The starting design is a nanobody that the modelling cannot seat with any confidence on its target, small ribosomal subunit protein bS6 from an unclassified member of candidate division Zixibacteria. Structures and outcomes here are all computed, and a predicted interface score rather than an experiment decides each comparison.

Target: MRTYELTFILNPNLDEETVSAEIKKIEDQIKSLNGKVLEIQPLGLRSLTYEIKKHRQGNYITIYYEAEPGVSTQIENTMKLNESILRFLTIVLRPSEYTRKEKEEKETPQPESSE

Starting nanobody: QVQLVESGGGLVQAGGSLRLSCAASGRTSSIYTMGWFRQAQGKEREFVATIATIAGSTYYTNSVKGRFTISRDDATNTVYLQMNSLKPEDTAIYYCAASRTMNIRRIRLRSFYDYWGQGTQVTVSS

A model of the two together, with the target as the first chain:
């Protein structure tokens, strides 16, 4: 199992239902390949550094997932054929690079945590 | 920008069943996680169950596994909590909650959720 950061950019003109459907397709493919989706971050419309497929903006989404080696290649191969996706990038993360702040803990866990 | 309205609470005898509903309105396609928390008198609000709205994955606190079922109706943007084999310990105000993100490490945490309903009282008598 490795941790992956997949960032992809959708056509900015897609409505919210279509955006959700595109995200679901990727999530479903990850699961079908025995991966586990850890986090979905819909980052919203952003200006592009340069024009991509005649667009100057894109809708950015980041998905973090765990999977066996080789799964990310299959996901990317599917994304290459998807005209709604302007660009994508997958990064393999070390466990320390995928860090999430534990904001919901009301206090620092105490030794033994009997409280 | 998202509004959550709970219904279905009430008084029930131990061993009985209730079905809670949470209707979401507004920009609901921006919601990736919906779930239920509960707060018994004198206690903090605690996680009960959640569903990832796109993938349909479900998560439960241990004390309700096998008794409670969370589900979602995509057509109506409504999440349900079917509560069976109710116990007096299940007595609480039940709150619907929703998040603009999905994160399996955070779905049990109260601050992960951006939107909250008003709550519905569930009382289980012995």
């Amino acid at each position: 199992m490795r941790t992956y950061e997949l960032t992809f950019i959708l056509n900015p003109n897609l409505d919210e239902e279509t955006v959700s459907a595109e995200i679901k397709k990727i999530e479903d493919q990850i699961k079908s390949l025995n991966g586990k989706v850890l986090e979905i971050q819909p980052l919203g419309l952003r200006s592009l550094t340069y024009e991509i497929k005649k667009h100057r903006q894109g809708n950015y989404i980041t998905i973090y997932y765990e999977a066996e080696p080789g799964v990310s290649t299959q996901i990317e191969n599917t994304m290459k054929l998807n005209e709604s996706i302007l660009r994508f990038l997958t990064i393999v993360l070390r466990p320390s690079e995928y860090t999430r702040k534990e904001k919901e803990e009301k206090e620092t866990p105490q030794p033994e945590s009997s409280e | 920008q998202v509004q959550l309205v709970e219904s279905g609470g009430g008084l029930v005898q131990a061993g009985g069943s209730l079905r809670l509903s949470c209707a979401a309105s507004g920009r609901t396609s921006s919601i990736y996680t919906m779930g239920w928390f509960r707060q018994a008198q004198g206690k903090e609000r605690e996680f009960v169950a959640t569903i990832a709205t796109i993938a349909g994955s479900t998560y439960y606190t241990n004390s309700v596994k096998g008794r409670f079922t969370i589900s979602r109706d995509d057509a109506t943007n409504t999440v349900y909590l079917q509560m069976n084999s109710l116990k007096p310990e299940d007595t609480a105000i039940y709150y619907c909650a929703a998040s603009r993100t999905m994160n399996i490490r955070r779905i049990r945490l109260r601050s992960f959720y951006d939107y909250w309903g008003q709550g519905t009282q569930v009382t289980v008598s012995s």

Numbering is sequential along each chain, not by an antibody scheme. Mutations are always in the nanobody, and each trial builds on the current lead, initially the starting design.

## Trial 1: positions 29 and 32

Glutamine in place of Ser29 and phenylalanine in place of Tyr32, both in CDR1, score about level with the start, which stays the lead. Phenylalanine keeps the ring without its hydroxyl, but neither design docks convincingly enough to assign contacts.

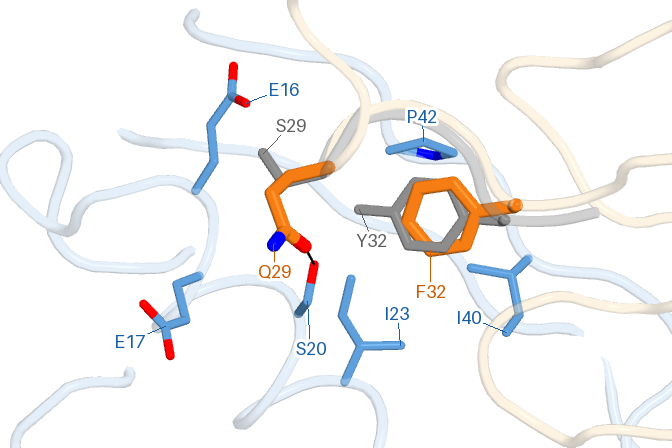
Phe32 and Gln29 near target Glu16, Ser20, Ile23 and Pro42, with old side chains gray, new ones orange and target residues blue. Here and below, any dashes link polar atoms that lie close in one sampled model; some don't hold up in repeat predictions, and the text doesn't count them.

## Trial 2: positions 32 and 106

Aspartate in place of Tyr32, with lysine in place of CDR3's Arg106, is disfavored by the calculation. Position 32 trades a ring for a small acid while 106 stays positive. With placement uncertain, neither can be blamed.

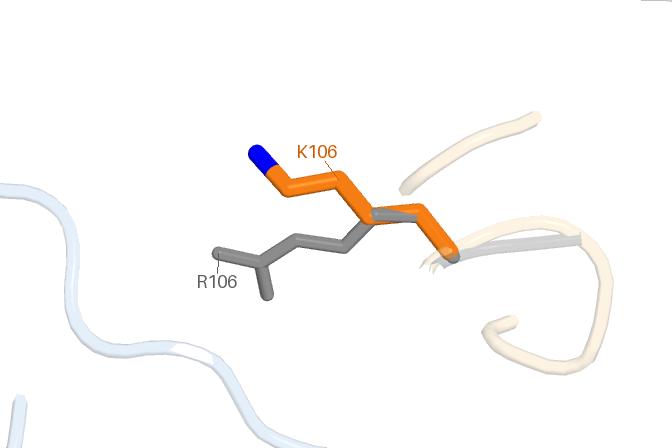
Lysine replacing Arg106, with no target residue close enough to draw.

## Trial 3: positions 27 and 105

Lysine in place of both Arg27 (CDR1) and Arg105 (CDR3) leaves the score essentially unchanged, and is not kept. Both mutations preserve a long, positive side chain, and the pose remains unresolved.

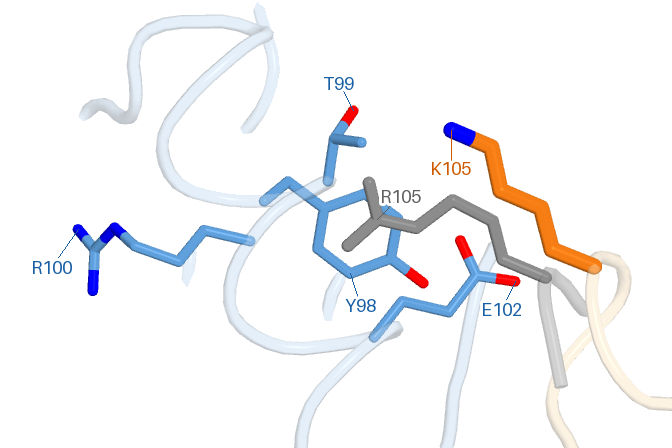
Lysine replacing Arg105, near target Tyr98, Arg100 and Glu102.

## Trial 4: positions 105 and 106

Isoleucine in place of Arg105 and leucine in place of Arg106 score below the current lead. Losing two charges from CDR3 could matter against a glutamate-rich target, though no reliable contacts support that inference.

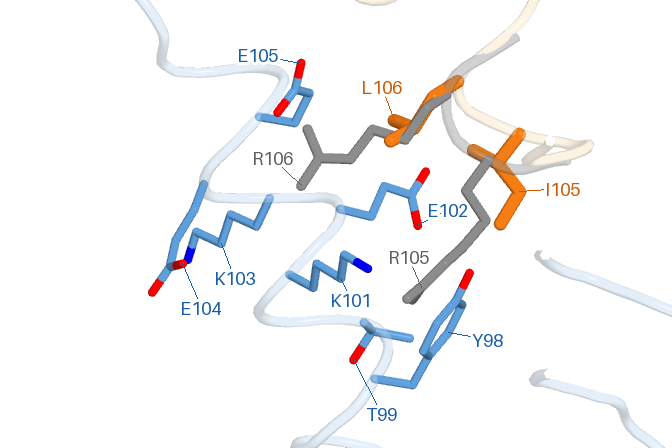
Ile105 and Leu106 near target Tyr98, Lys101, Glu102 and Glu104.

## Trial 5: positions 27 and 104

Glycine in place of Arg27, paired with methionine in place of CDR3's Ile104, is computed to be unfavorable. Both can make a loop more flexible, but without a settled pose the cause is unknown.

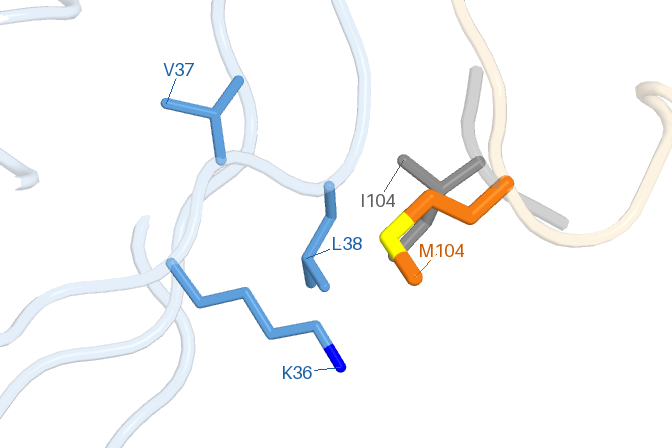
Methionine replacing Ile104, beside target Lys36, Val37 and Leu38.

## Trial 6: positions 55 and 106

Threonine in place of CDR2's Ala55 and glutamate in place of Arg106 are disfavored. One adds a branched side chain and the other reverses a charge, and the nanobody still finds no definite seat.

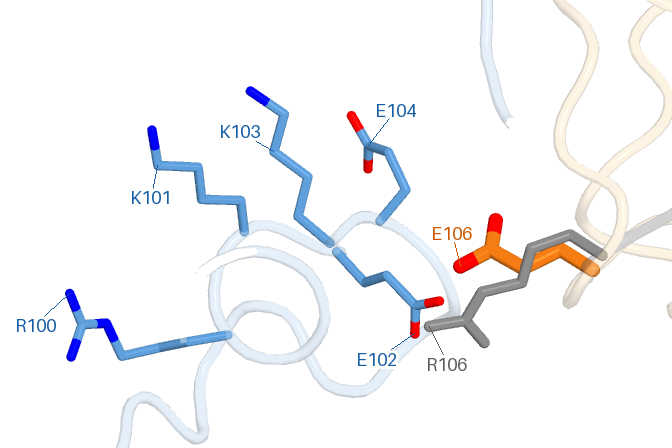
Glutamate replacing Arg106, near target Arg100, Lys101, Glu102 and Glu104.

## Trial 7: positions 55 and 101

With histidine in place of Ala55 and tyrosine in place of CDR3's Thr101, the design scores below the current lead. Rings replace two small side chains; whether they crowd anything cannot be read from so uncertain a model.

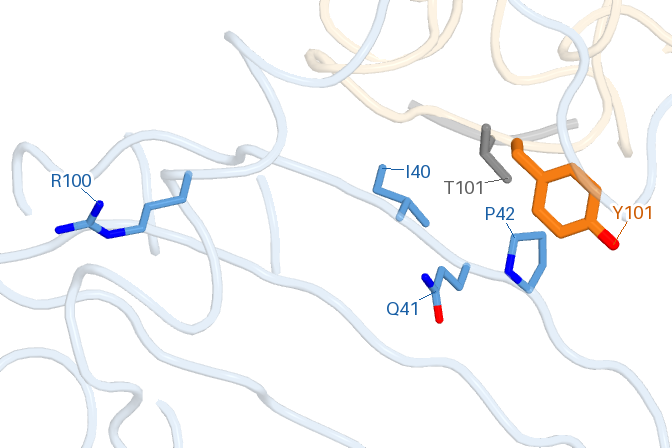
Tyrosine replacing Thr101, near target Ile40, Gln41 and Pro42.

## Trial 8: positions 29 and 106

The calculation disfavors valine in place of Ser29 combined with lysine in place of Arg106. Docking stays ambiguous. Lys106 also appeared in trial 2, which casts suspicion on it, although it is not tested alone.

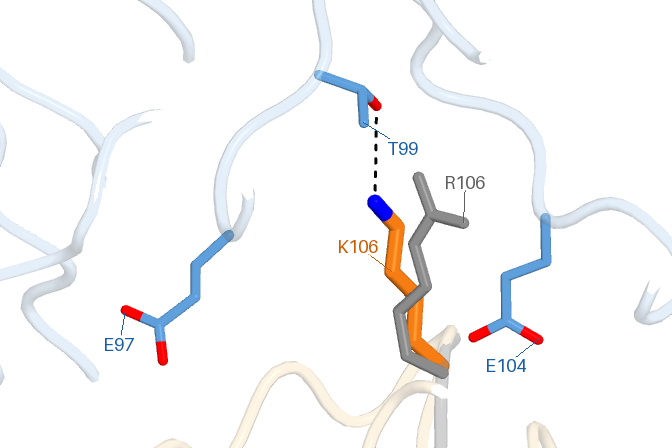
Lysine replacing Arg106, with target Glu97, Thr99 and Glu104.

## Trial 9: positions 104 and 112

Leucine in place of both Ile104 and Phe112, in CDR3, is computed to be unfavorable. Both sites stay hydrophobic, so shape may matter, but there is no dependable interface to inspect.

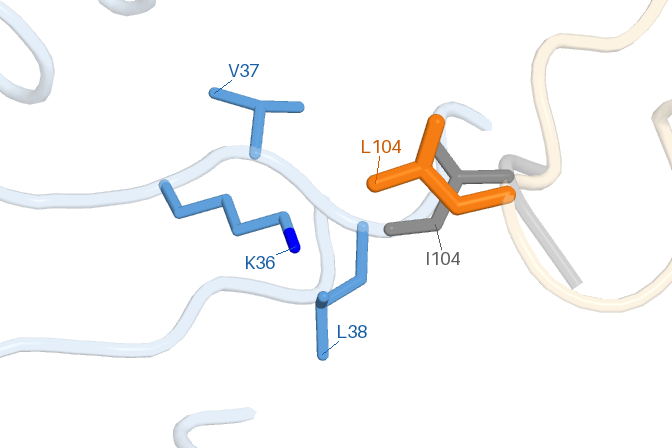
Leucine replacing Ile104, beside target Lys36, Val37 and Leu38.

## Trial 10: positions 27 and 112

Histidine in place of Arg27 and glutamate in place of Phe112 score below the current lead. The pair makes the nanobody less positive and removes a phenyl ring, again without defining a pose.

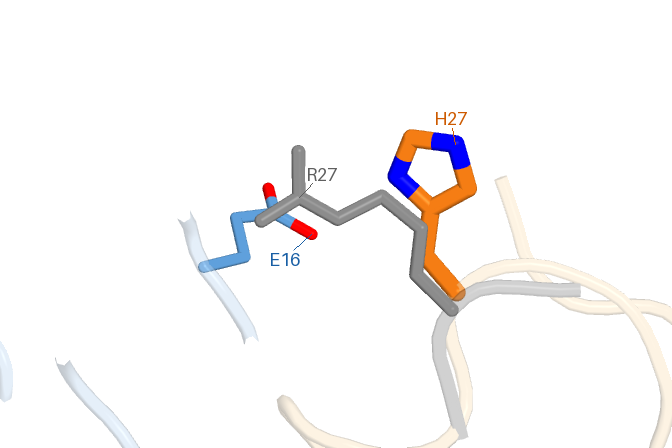
Histidine replacing Arg27, near target Glu16.

## Trial 11: positions 105 and 110

Valine in place of Arg105, together with leucine in place of Arg110, is disfavored. As in trial 4, two CDR3 arginines become aliphatic, and no trustworthy contacts explain the drop.

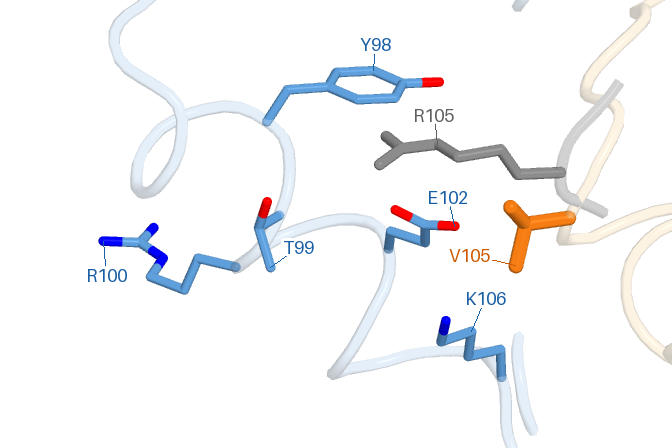
Valine replacing Arg105, near target Tyr98, Arg100 and Glu102.

## Trial 12: positions 27 and 103

Asparagine in place of Arg27 and methionine in place of CDR3's Asn103 are computed to be unfavorable, so the start remains the lead. Placement is still doubtful, but every variant so far that gives up the charge at 27 has scored lower.

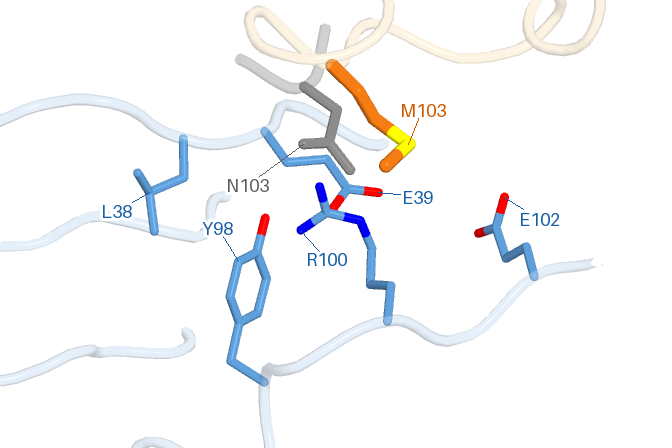
Methionine replacing Asn103, near target Leu38, Glu39 and Glu102.

## Trial 13: positions 29 and 57

Alanine in place of Ser29 and aspartate in place of CDR2's Ser57 are favored by the calculation, and this design becomes the current lead. A confident pose now appears, with both residues on the same target helix. Ala29 rests against target Glu16 and Glu17, its backbone hydrogen bonding to Ser20. Farther along, Asp57 forms a salt bridge with target Lys31.

A compact side chain at one end and a complementary charge at the other plausibly fix the nanobody along the helix, though their shares cannot be separated.

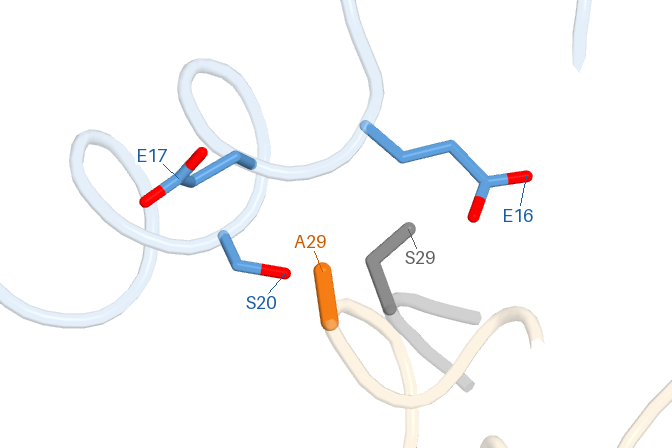
Alanine replacing Ser29, beside target Glu16, Glu17 and Ser20.

## Trial 14: positions 104 and 109

Glutamine in place of Ile104 and phenylalanine in place of Leu109, both in CDR3, score below the current lead. The defined pose is lost. Ile104 had packed against target Leu38 and shared a backbone hydrogen bond with it, whereas Leu109 had no consistent partner.

Isoleucine's β-branching suits an extended backbone lying along a strand. That might explain why methionine, leucine and glutamine all accompany lower scores here, although each comes with a second mutation.

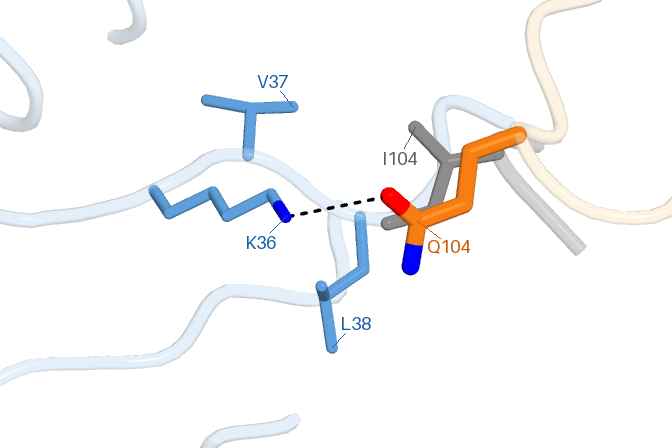
Glutamine replacing Ile104, beside target Lys36, Val37 and Leu38.

## Trial 15: positions 32 and 103

Threonine in place of Tyr32 with valine in place of Asn103 is computed to be strongly unfavorable. This variant also loses the pose. In the lead, Tyr32 hydrogen bonds to target Ser20 and packs against Ile23 and Pro42, spanning helix and strand. Asn103 lies against target Glu39 and hydrogen bonds to it and to Glu102.

Threonine is probably too short to span that gap, and valine's side chain cannot hydrogen bond. Either loss could be responsible.

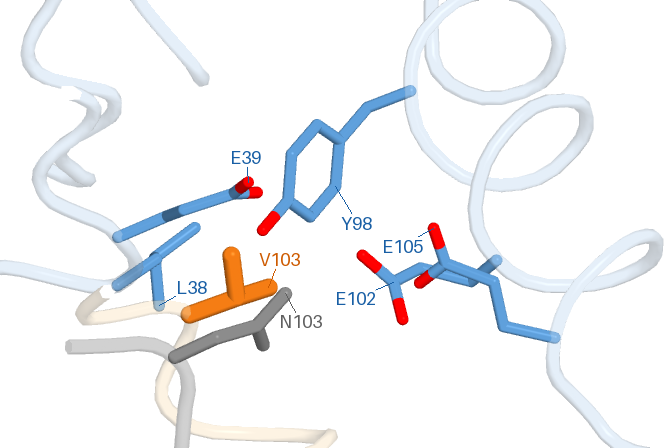
Valine replacing Asn103, near target Leu38, Glu39 and Glu102.

## Trial 16: positions 55 and 100

Serine in place of Ala55 and lysine in place of CDR3's Arg100 score far above the current lead, and both are carried forward. Their own contacts hardly explain the gain. Ala55 grazed target Lys31, and Ser55 grazes that residue and Glu27. Arg100 brushed target Glu16 and Pro42, while Lys100 brushes only Pro42.

More changes elsewhere. The nanobody's Ile54 moves its packing from target Glu27 to the hydrophobic Ile23, Ile104 picks up target Lys36, and Arg105 gains a salt bridge with target Glu102. Ala29 loses its contact with target Glu17 and its hydrogen bond to Ser20. The pair may work by letting the loops settle differently.

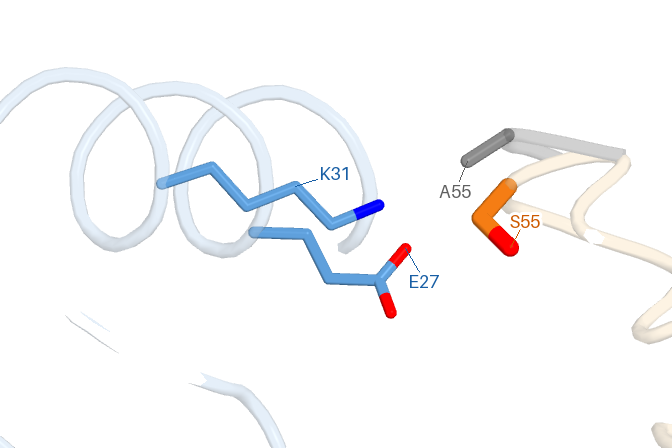
Serine replacing Ala55, near target Glu27 and Lys31.

## Trial 17: positions 108 and 112

The calculation disfavors isoleucine in place of Arg108 and tryptophan in place of Phe112, and both are dropped. CDR3 position 108 has no lasting target contact either way, and tryptophan loses only Phe112's faint touch on target Lys106. Such small differences do not account for the result; these residues may instead support the loop's shape.

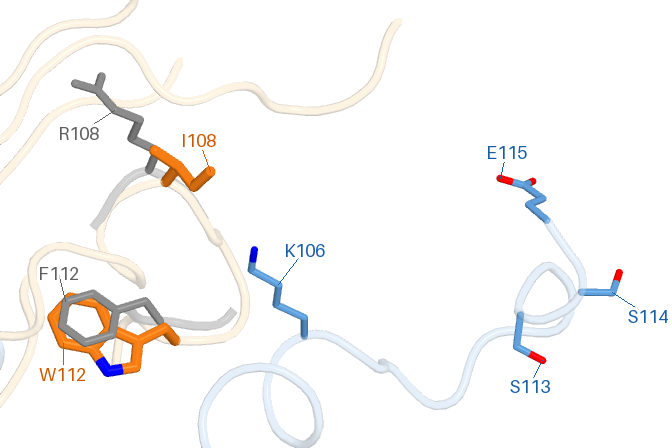
Ile108 and Trp112, with target Lys106, Ser113, Ser114 and Glu115.

## Trial 18: positions 54 and 105

Leucine in place of CDR2's Ile54 and tyrosine in place of Arg105 are computed to be favorable, and become part of the lead. Leu54 keeps isoleucine's packing against target Ile23 and Lys24. Arg105 had formed salt bridges with target Glu66 and Glu102 and packed against Tyr98 and Glu102. Tyr105 gives up the bridges and lies against target Leu38, Tyr98, Arg100 and Lys101.

The pose shifts too. Ala29 regains target Glu17 and the nanobody's Met102 meets Val37, while Tyr32, Ile104 and Arg106 lose packing on target Ile40, Lys36 and Glu102, respectively. A broad ring may fill the space between strand and loop in a way the earlier isoleucine and valine could not, but Leu54 may also contribute.

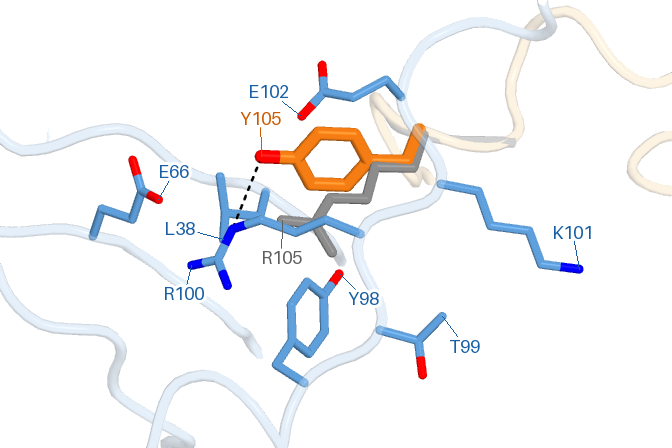
Tyrosine replacing Arg105, among target Leu38, Glu66, Tyr98, Arg100, Lys101 and Glu102.

## The resulting design and the target's preferences

The best design overall is that of trial 18, carrying Ala29, Leu54, Ser55, Asp57, Lys100 and Tyr105. It scores far above the start and has a confidently predicted interface.

Final nanobody: QVQLVESGGGLVQAGGSLRLSCAASGRTASIYTMGWFRQAQGKEREFVATIATLSGDTYYTNSVKGRFTISRDDATNTVYLQMNSLKPEDTAIYYCAASKTMNIYRIRLRSFYDYWGQGTQVTVSS

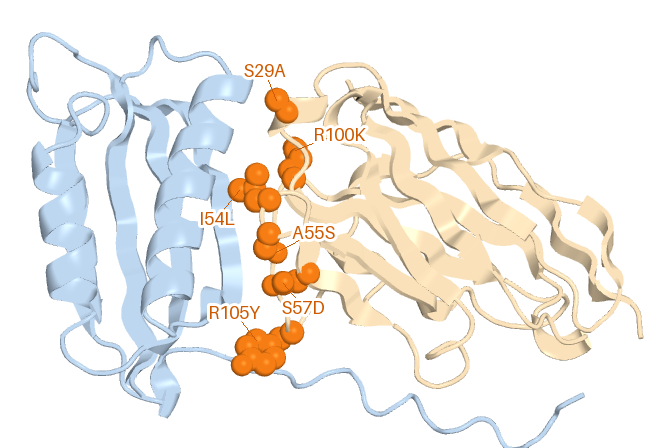
The whole final complex, target pale blue and nanobody pale orange, with side chains that differ from the start as orange spheres.

Along the target helix, the predictions favor complementary charges at the ends: the nanobody's Arg27 against target Glu16, and Asp57 against target Lys31. Between them they favor a small residue at 29, an aromatic at 32 over target Ser20, Ile23 and Pro42, and an aliphatic side chain at 54 on target Ile23 and Lys24. Position 55 suits serine, whose backbone hydrogen bonds to target Glu27.

At the strand, they favor backbone pairing of the nanobody's Met102 with target Ile40 and Ile104 with target Leu38, with both side chains packing and Asn103 hydrogen bonding to target Glu39. Beyond it, an aromatic at 105 nestles against target Leu38, Tyr98, Arg100 and Lys101, and Leu109 rests on target Glu104.

The predictions argue against removing the charge at 27, losing the ring at 32, putting anything bulkier than serine at 55, or replacing Asn103, Ile104, Arg106 or Phe112. Since every mutation comes paired with another, these preferences remain inferences for any single position.